Antibody Fv variants against a DUF4258 domain-containing protein

The target is a DUF4258 domain-containing protein from Candidatus Gottesmanbacteria, possibly one domain of the full chain. Its site spans a strand surface, a short loop and neighbouring helices, and is rich in charged side chains.

Target sequence: MRLVFSDHAKRRMNERKISKILVKGVVEAFDYKFLDVLTKHIVFVKSMMFRREKRYIAVSVDEREEEYIVVSVHPIRDRDFSSRIESGRWI

Starting Fv: VH: QVQLQQSGGGSVKPGGSLKLSCSASGFTVSNKLMSWVRQTPEKRLEWVASMNVESIIKYPDTVKGRFTISRDTVKNIVYLQMSSLRSEDTAMYYCVRYGPGSAYWGQGTTVTVSS VL: DVLLTQTPLSLPVSLGEQASISCRSSQSLVDDDGITKLEWYLQKPGQSPKLLIYKASNRASGVPDRFSGSGSGTDFTLKISRVEAEDLGIYYCFQDLSDPDTFGGGTKLEIK

Computed backbone of the complex, before any changes:
């Protein structure tokens, strides 16, 4: 599945210094795959070292026929990850 | 109803060990972020361990290598194994469950480390 | 480590009076998404701490609207518009921006 990056995702990745290679790694070797019930996006999550902390990296995509459109990328701390699961937002 | 019932505290000499227990009811411990927080006699609060839903474990440097968080999903209990205890580990230890805009704290268990 | 400094250490008030408690962080508590990772807890006498405010200004479920949190960056304030007897205890700020998670030193709210 080919990755295409939205303008919003590119801007956030630049701000957070997240490479496209890292995003591909999350999508290809994810630890979790969720449906975000609010946005209807697919969310890929991988736990990895980020800025000297073990963090979840979440990649939200909109699925098309032959591609994923990456719409957001952000690191998440443990409490925020747990909160999204417990609230039922990510299933 | 969510409840956290703690046990296993007591007095030990420096270098000793204790294992604290936190028995949960009203939820499954493996489905929540579980933590231990201690309160010193001076009323200072310090986070000392956490384990998330994916069994990712974290400790501050002050206890790393001496404290171990674990859980028994059959008995629905979270543990804190404390080893090589020091006088500065004397505190009330709380078991904590975090949630969206919420936190549930156990009743606390006293640990005293003195000669 | 993120240091949280609370003032005052002790705050005597009369019932019905407004109370204001300050928390200052050694670094900004705003994360990469613009979320402020600052919480307030109240520990009543003989009880465990309870969450009052999360994300600097959001009241936790069941917390009366006389409690309000404000501030961003490094300077935060908890206000109680009309102090009631049940509000007495020790107030702590807490940050979850970076490891280790840290608490402020506490502010004891007590009757004059």

Heavy-chain residues are prefixed H: and light-chain residues L:, numbered sequentially along each chain; target residues have no prefix. All structures and effects on binding described here came from a prediction model, not from laboratory tests.

In the starting design, acidic light-chain residues faced Arg12, Arg16, Arg77 and Arg79, while the heavy chain reached Tyr32, Tyr56 and the stretch from Asp78 to Ser87. Each variant was made from, and compared with, the parent, the best design up to that point.

H:Glu54→Pro/L:Asp99→Arg ranked lower than the parent. In CDR-H2, H:Glu54 had hydrogen-bonded to Tyr32, and in CDR-L3, L:Asp99 had formed a salt bridge with Arg77. Neither new side chain could do the same, but the variant had no reliable placement to show which loss mattered.

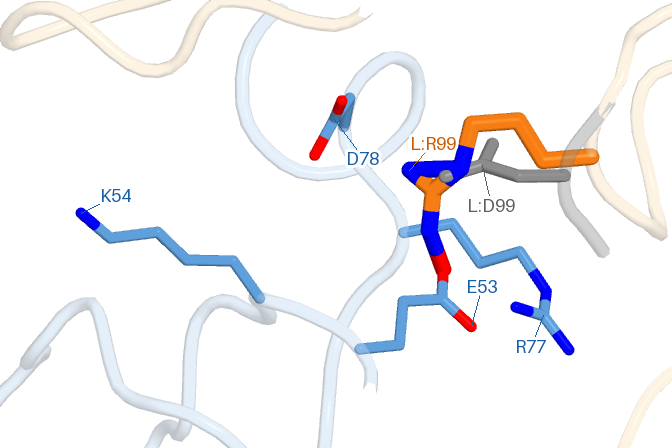
L:Asp99→Arg near Glu53 and Arg77, with the old side chain gray, the new one orange and target residues blue. Each close-up shows one of several predicted models, with close polar atoms joined by dashes; the text follows the consensus of the predictions, so the two can differ.

L:Asp33→Asn/L:Asp101→Gly also ranked lower. L:Asp33 in CDR-L1 had paired with Arg12 and Arg16, and L:Asp101 in CDR-L3 with Arg77. Removing both charges may have reduced attraction to these arginines, though the modelled complex was too uncertain to tell.

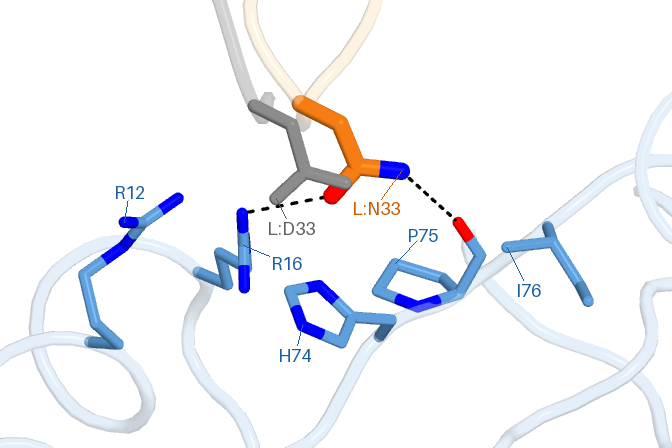
L:Asp33→Asn beside Arg12, Arg16 and His74.

L:Asp101→Leu ranked level with the parent, which was retained. Leucine only grazed Arg77, so the former salt bridge appeared dispensable, perhaps because L:Asp96 and L:Asp99 also engaged that arginine.

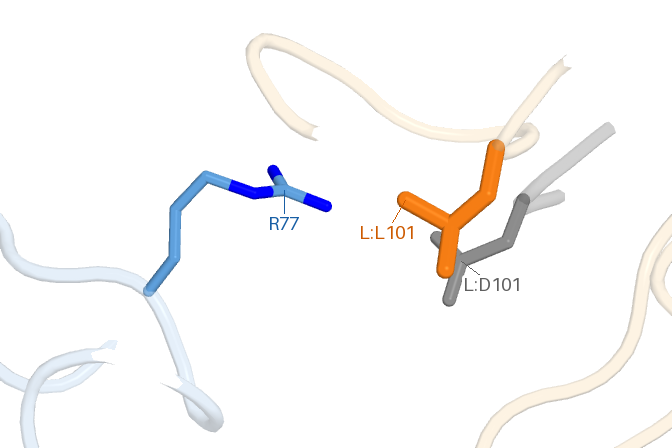
L:Asp101→Leu next to Arg77.

With H:Lys58→Arg/L:Asp96→Asn, the design ranked lower. H:Lys58 in CDR-H2 had bonded to Asp78 and the Lys54 backbone, while L:Asp96 in CDR-L3 had bridged Arg77 and Arg79. Arginine keeps the charge in a bulkier form and asparagine loses it; without a dependable structure, either could have been responsible.

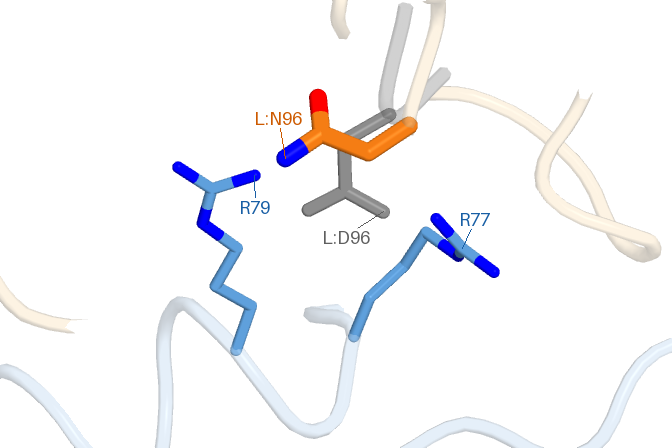
L:Asp96→Asn beside Arg77 and Arg79.

L:Asp33→Glu/L:Asp101→Thr ranked higher and became the parent. The longer L:Glu33 still lay against His74 but paired with Arg84 instead of Arg12 and Arg16. Threonine hardly reached Arg77, and L:Asp96 lost its bridge to Arg79. The new pairing may have helped, but neither replacement was tested alone.

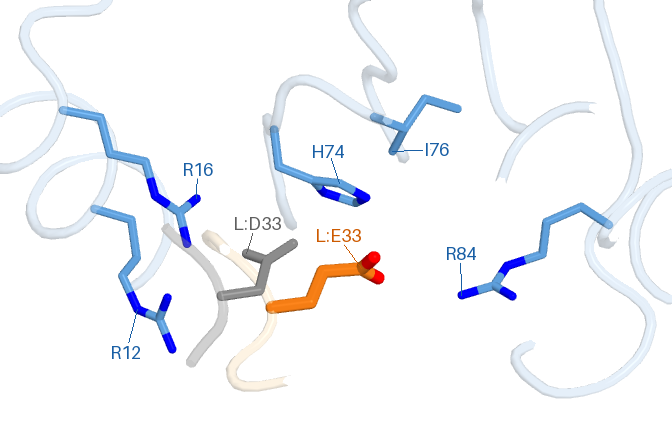
L:Asp33→Glu among Arg12, Arg16, His74 and Arg84.

H:Asn52→Ala/H:Pro100→Asn left the ranking about unchanged and was not kept. Alanine in CDR-H2 still met Asp78 but gave up the hydrogen bond to Tyr56. In CDR-H3, asparagine merely brushed Ser83, where proline had rested on Ser83 and Glu86. Other bonds to Glu86 and Tyr32 disappeared, possibly offset by H:Val53 meeting Tyr32 and a backbone bond from H:Gly99 to Arg79.

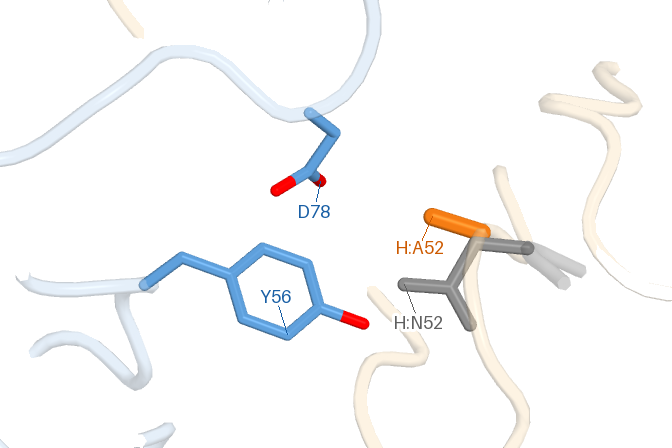
H:Asn52→Ala near Tyr56 and Asp78.

L:Lys37→Leu, in CDR-L1, ranked far lower. The lysine had formed a salt bridge with Asp80, and with leucine the model could not place the Fv confidently. A positive charge probably mattered here because it let an otherwise acidic loop approach that carboxylate.

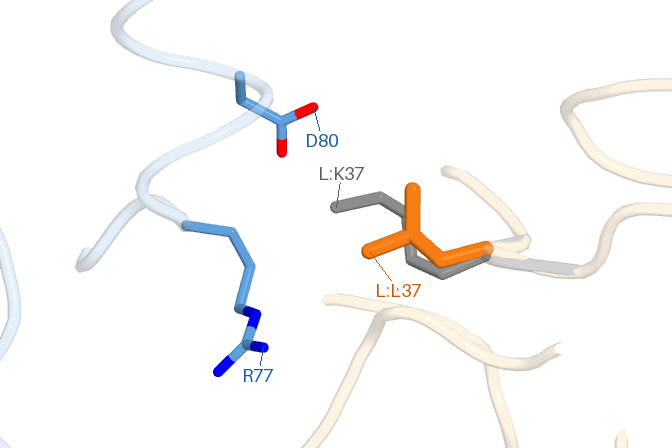
L:Lys37→Leu, laid onto the earlier design's pose, near Arg77 and Asp80.

H:Leu33→Phe, in CDR-H1, ranked far higher and was carried forward. Both residues packed against Asp78 and Arg79, so the contacts alone did not explain the size of the gain. The broad ring plausibly filled the space better, and aromatic faces suit arginine side chains. H:Val53 also gained Ser82, although H:Lys32 lost its bridge to Glu86 and L:Asp96 came close to the like-charged Asp80.

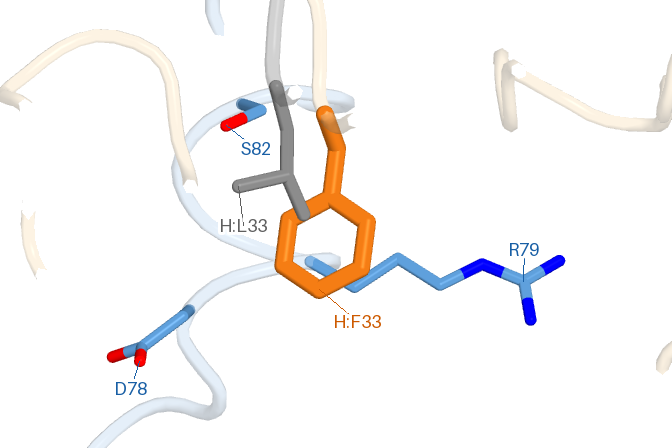
H:Leu33→Phe beside Asp78, Arg79 and Ser82.

L:Ser98→His/L:Asp99→Arg, both in CDR-L3, ranked far lower. Serine had skimmed Arg77, and histidine made no lasting contact. L:Arg99 turned repulsion from Glu53 into a salt bridge, but gave up Arg77 and approached the positive Arg55. CDR-L1 also lost its packing on His74. Relieving one charge conflict seemed to have created another, though the histidine may have contributed.

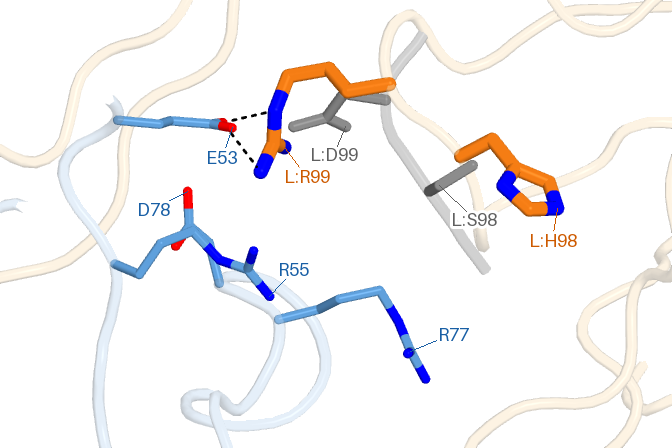
L:Ser98→His/L:Asp99→Arg near Glu53, Arg55 and Arg77.

H:Tyr98→His/L:Asp96→Gly likewise ranked far lower. The CDR-H3 tyrosine had lain against Arg79, and the aspartate had held Arg77 through both side chain and backbone. No trustworthy complex emerged, so the smaller ring and the missing charge both remained possible causes.

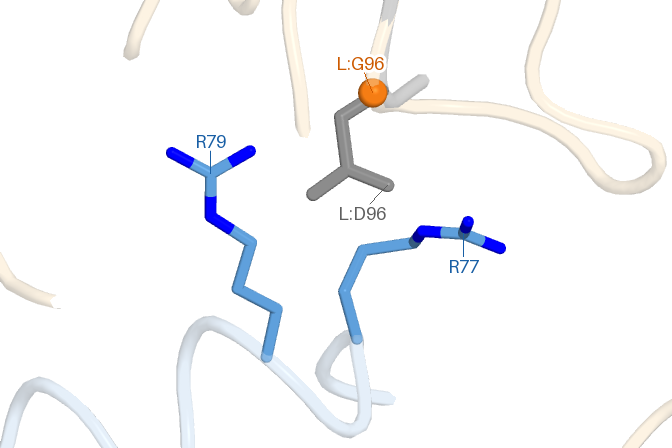
L:Asp96→Gly, laid onto the earlier design's pose, beside Arg77 and Arg79.

For H:Arg97→Tyr/H:Pro100→Val in CDR-H3, the rank was essentially the same, and the parent stayed. Tyrosine replaced a salt bridge to Glu86 with a hydrogen bond, while valine kept proline's packing on Glu86 and Ser87 but not Ser83. Such similar contacts may explain the tolerance.

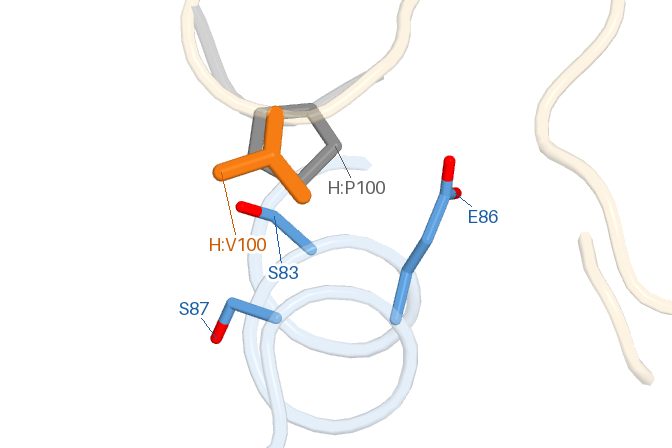
H:Pro100→Val against Ser83, Glu86 and Ser87.

H:Lys32→Gly/L:Ile35→Leu ranked alongside the parent and was not adopted. Glycine in CDR-H1 gave up packing on Glu86, and leucine in CDR-L1 stayed as marginal to Arg84 as isoleucine had been. H:Val53 gained a backbone bond to Ser82, and H:Glu54 met Phe81. Neither original side chain appeared essential.

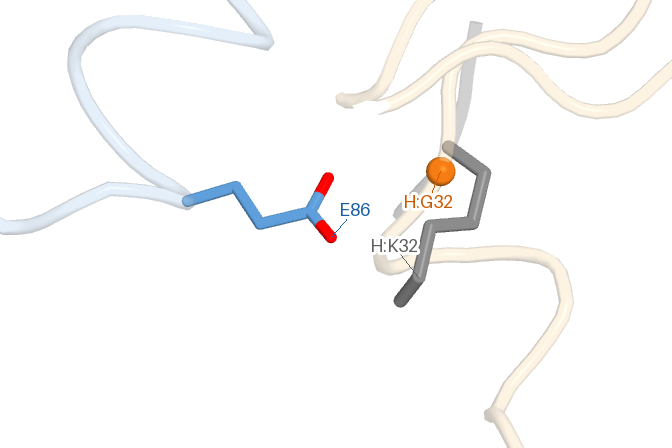
H:Lys32→Gly next to Glu86.

L:Glu33→Asp/L:Asp99→Glu ranked lower. The shorter L:Asp33 kept Arg84 but no longer lay against His74. The longer L:Glu99 kept Arg77 but now approached Asp78 as well as Glu53, both negative. With every charge conserved, side-chain reach at one or both positions was the likely cause.

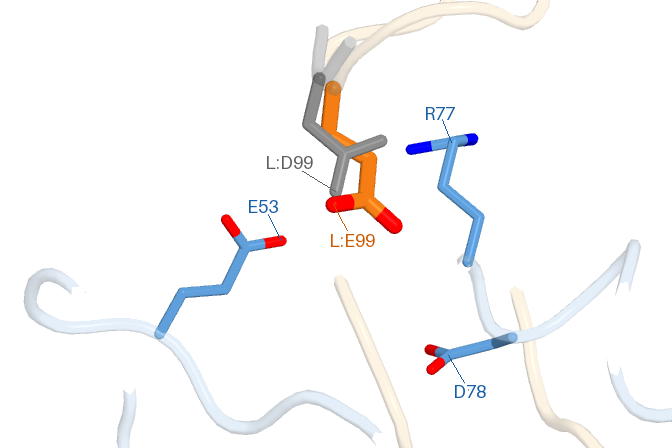
L:Asp99→Glu among Glu53, Arg77 and Asp78.

A lower rank followed H:Pro100→Tyr/L:Asp32→Met. Tyrosine made only glancing contact with Ser83, losing proline's fit against the helix. In CDR-L1, methionine touched Arg16 and Pro75 and bonded to Arg16 through its backbone, but lost the aspartate's salt bridge and His74 contact. Since H:Pro100 had tolerated other replacements, the lost charge was a plausible cause, although tyrosine's bulk could not be excluded.

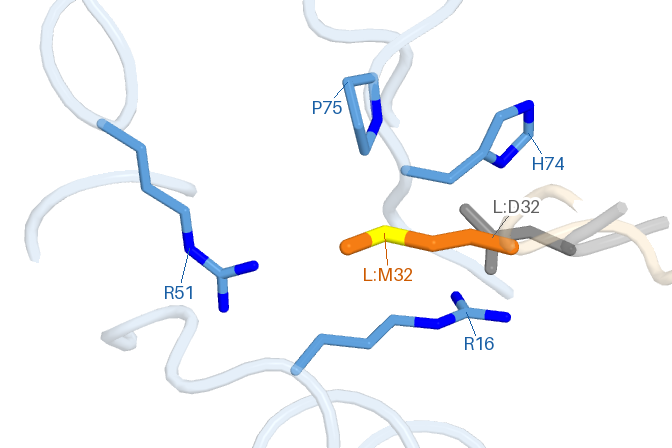
L:Asp32→Met near Arg16, His74 and Pro75.

H:Ile56→Tyr/H:Lys58→Ser, both in CDR-H2, ranked lower. Tyrosine kept isoleucine's packing on Lys54 and Tyr56 and added a hydrogen bond to Ser47. Serine, however, scarcely reached Asp78, where lysine had linked Glu53, Asp78 and the Lys54 backbone. Losing that network may have outweighed the added contact.

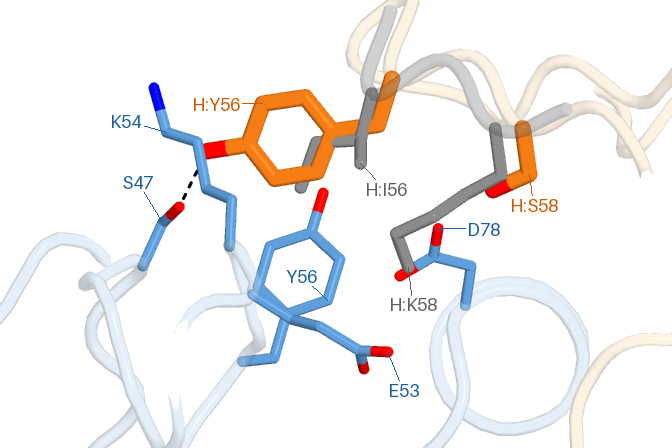
H:Ile56→Tyr/H:Lys58→Ser near Ser47, Glu53, Lys54, Tyr56 and Asp78.

H:Glu54→Asp/H:Ile57→Ser, in the same loop, ranked higher and became the parent. Aspartate kept the hydrogen bond to Tyr32 and added side-chain and backbone bonds to Tyr56, while H:Asn52 gained one to Asp78. H:Ile56 slipped off Tyr56, H:Lys32 left Glu86, and H:Lys58 neared Arg55. The shorter acid may have fitted better between the tyrosines. Neither residue at H:57 held a contact, but an effect on loop shape remained possible.

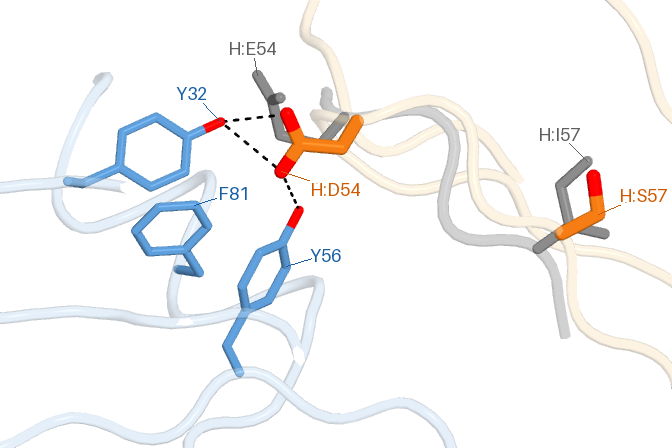
H:Glu54→Asp/H:Ile57→Ser by Tyr32, Tyr56 and Phe81.

H:Lys58→Pro/L:Asp96→Asn ranked far lower and gave no convincing placement. The pair removed the charges that had engaged Glu53, Asp78 and Arg77, and proline may also have distorted CDR-H2. Their separate effects could not be resolved.

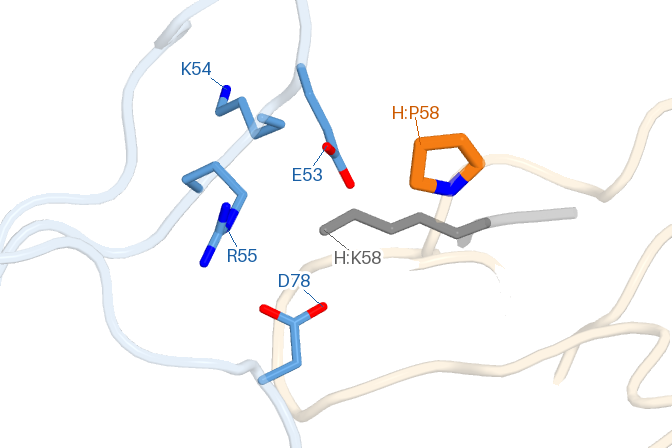
H:Lys58→Pro, laid onto the earlier design's pose, near Glu53, Lys54 and Asp78.

The best design overall carried H:Leu33→Phe/H:Glu54→Asp/H:Ile57→Ser/L:Asp33→Glu/L:Asp101→Thr. It ranked far higher than the start, with a confidently predicted interface.

Final Fv: VH: QVQLQQSGGGSVKPGGSLKLSCSASGFTVSNKFMSWVRQTPEKRLEWVASMNVDSISKYPDTVKGRFTISRDTVKNIVYLQMSSLRSEDTAMYYCVRYGPGSAYWGQGTTVTVSS VL: DVLLTQTPLSLPVSLGEQASISCRSSQSLVDDEGITKLEWYLQKPGQSPKLLIYKASNRASGVPDRFSGSGSGTDFTLKISRVEAEDLGIYYCFQDLSDPTTFGGGTKLEIK

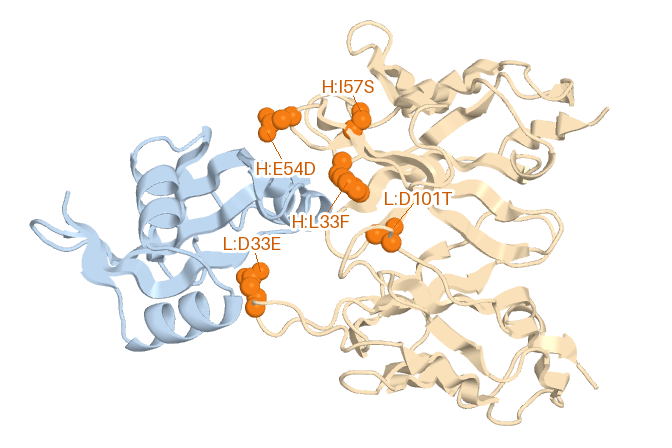
The final complex, with the target pale blue, the binder pale orange and side chains differing from the start as orange spheres.

The predictions favored an aromatic ring at H:33 against Asp78 and Arg79, and a lysine at L:37 opposite Asp80. Single replacements supported both. Evidence from paired replacements pointed to a short acid at H:54 between Tyr32 and Tyr56, a longer acid at L:33 reaching His74 and Arg84, and lysine at H:58 for Glu53 and Asp78. It also favored keeping aspartates at L:96 and L:99 for Arg77 and at L:32 for Arg16, along with H:Tyr98 on Arg79. Positions L:101, H:32 and L:35 appeared permissive, as did H:52, H:97 and H:100 for some replacements.

The changes to avoid, on these predictions, were neutralizing L:Lys37 or L:Asp96, replacing H:Lys58, and reversing or lengthening the acid at L:99, with the caveat that only the first was tested alone. Because this site mixes positive and negative residues closely, the model appeared to favor side chains matched to it in reach as well as charge.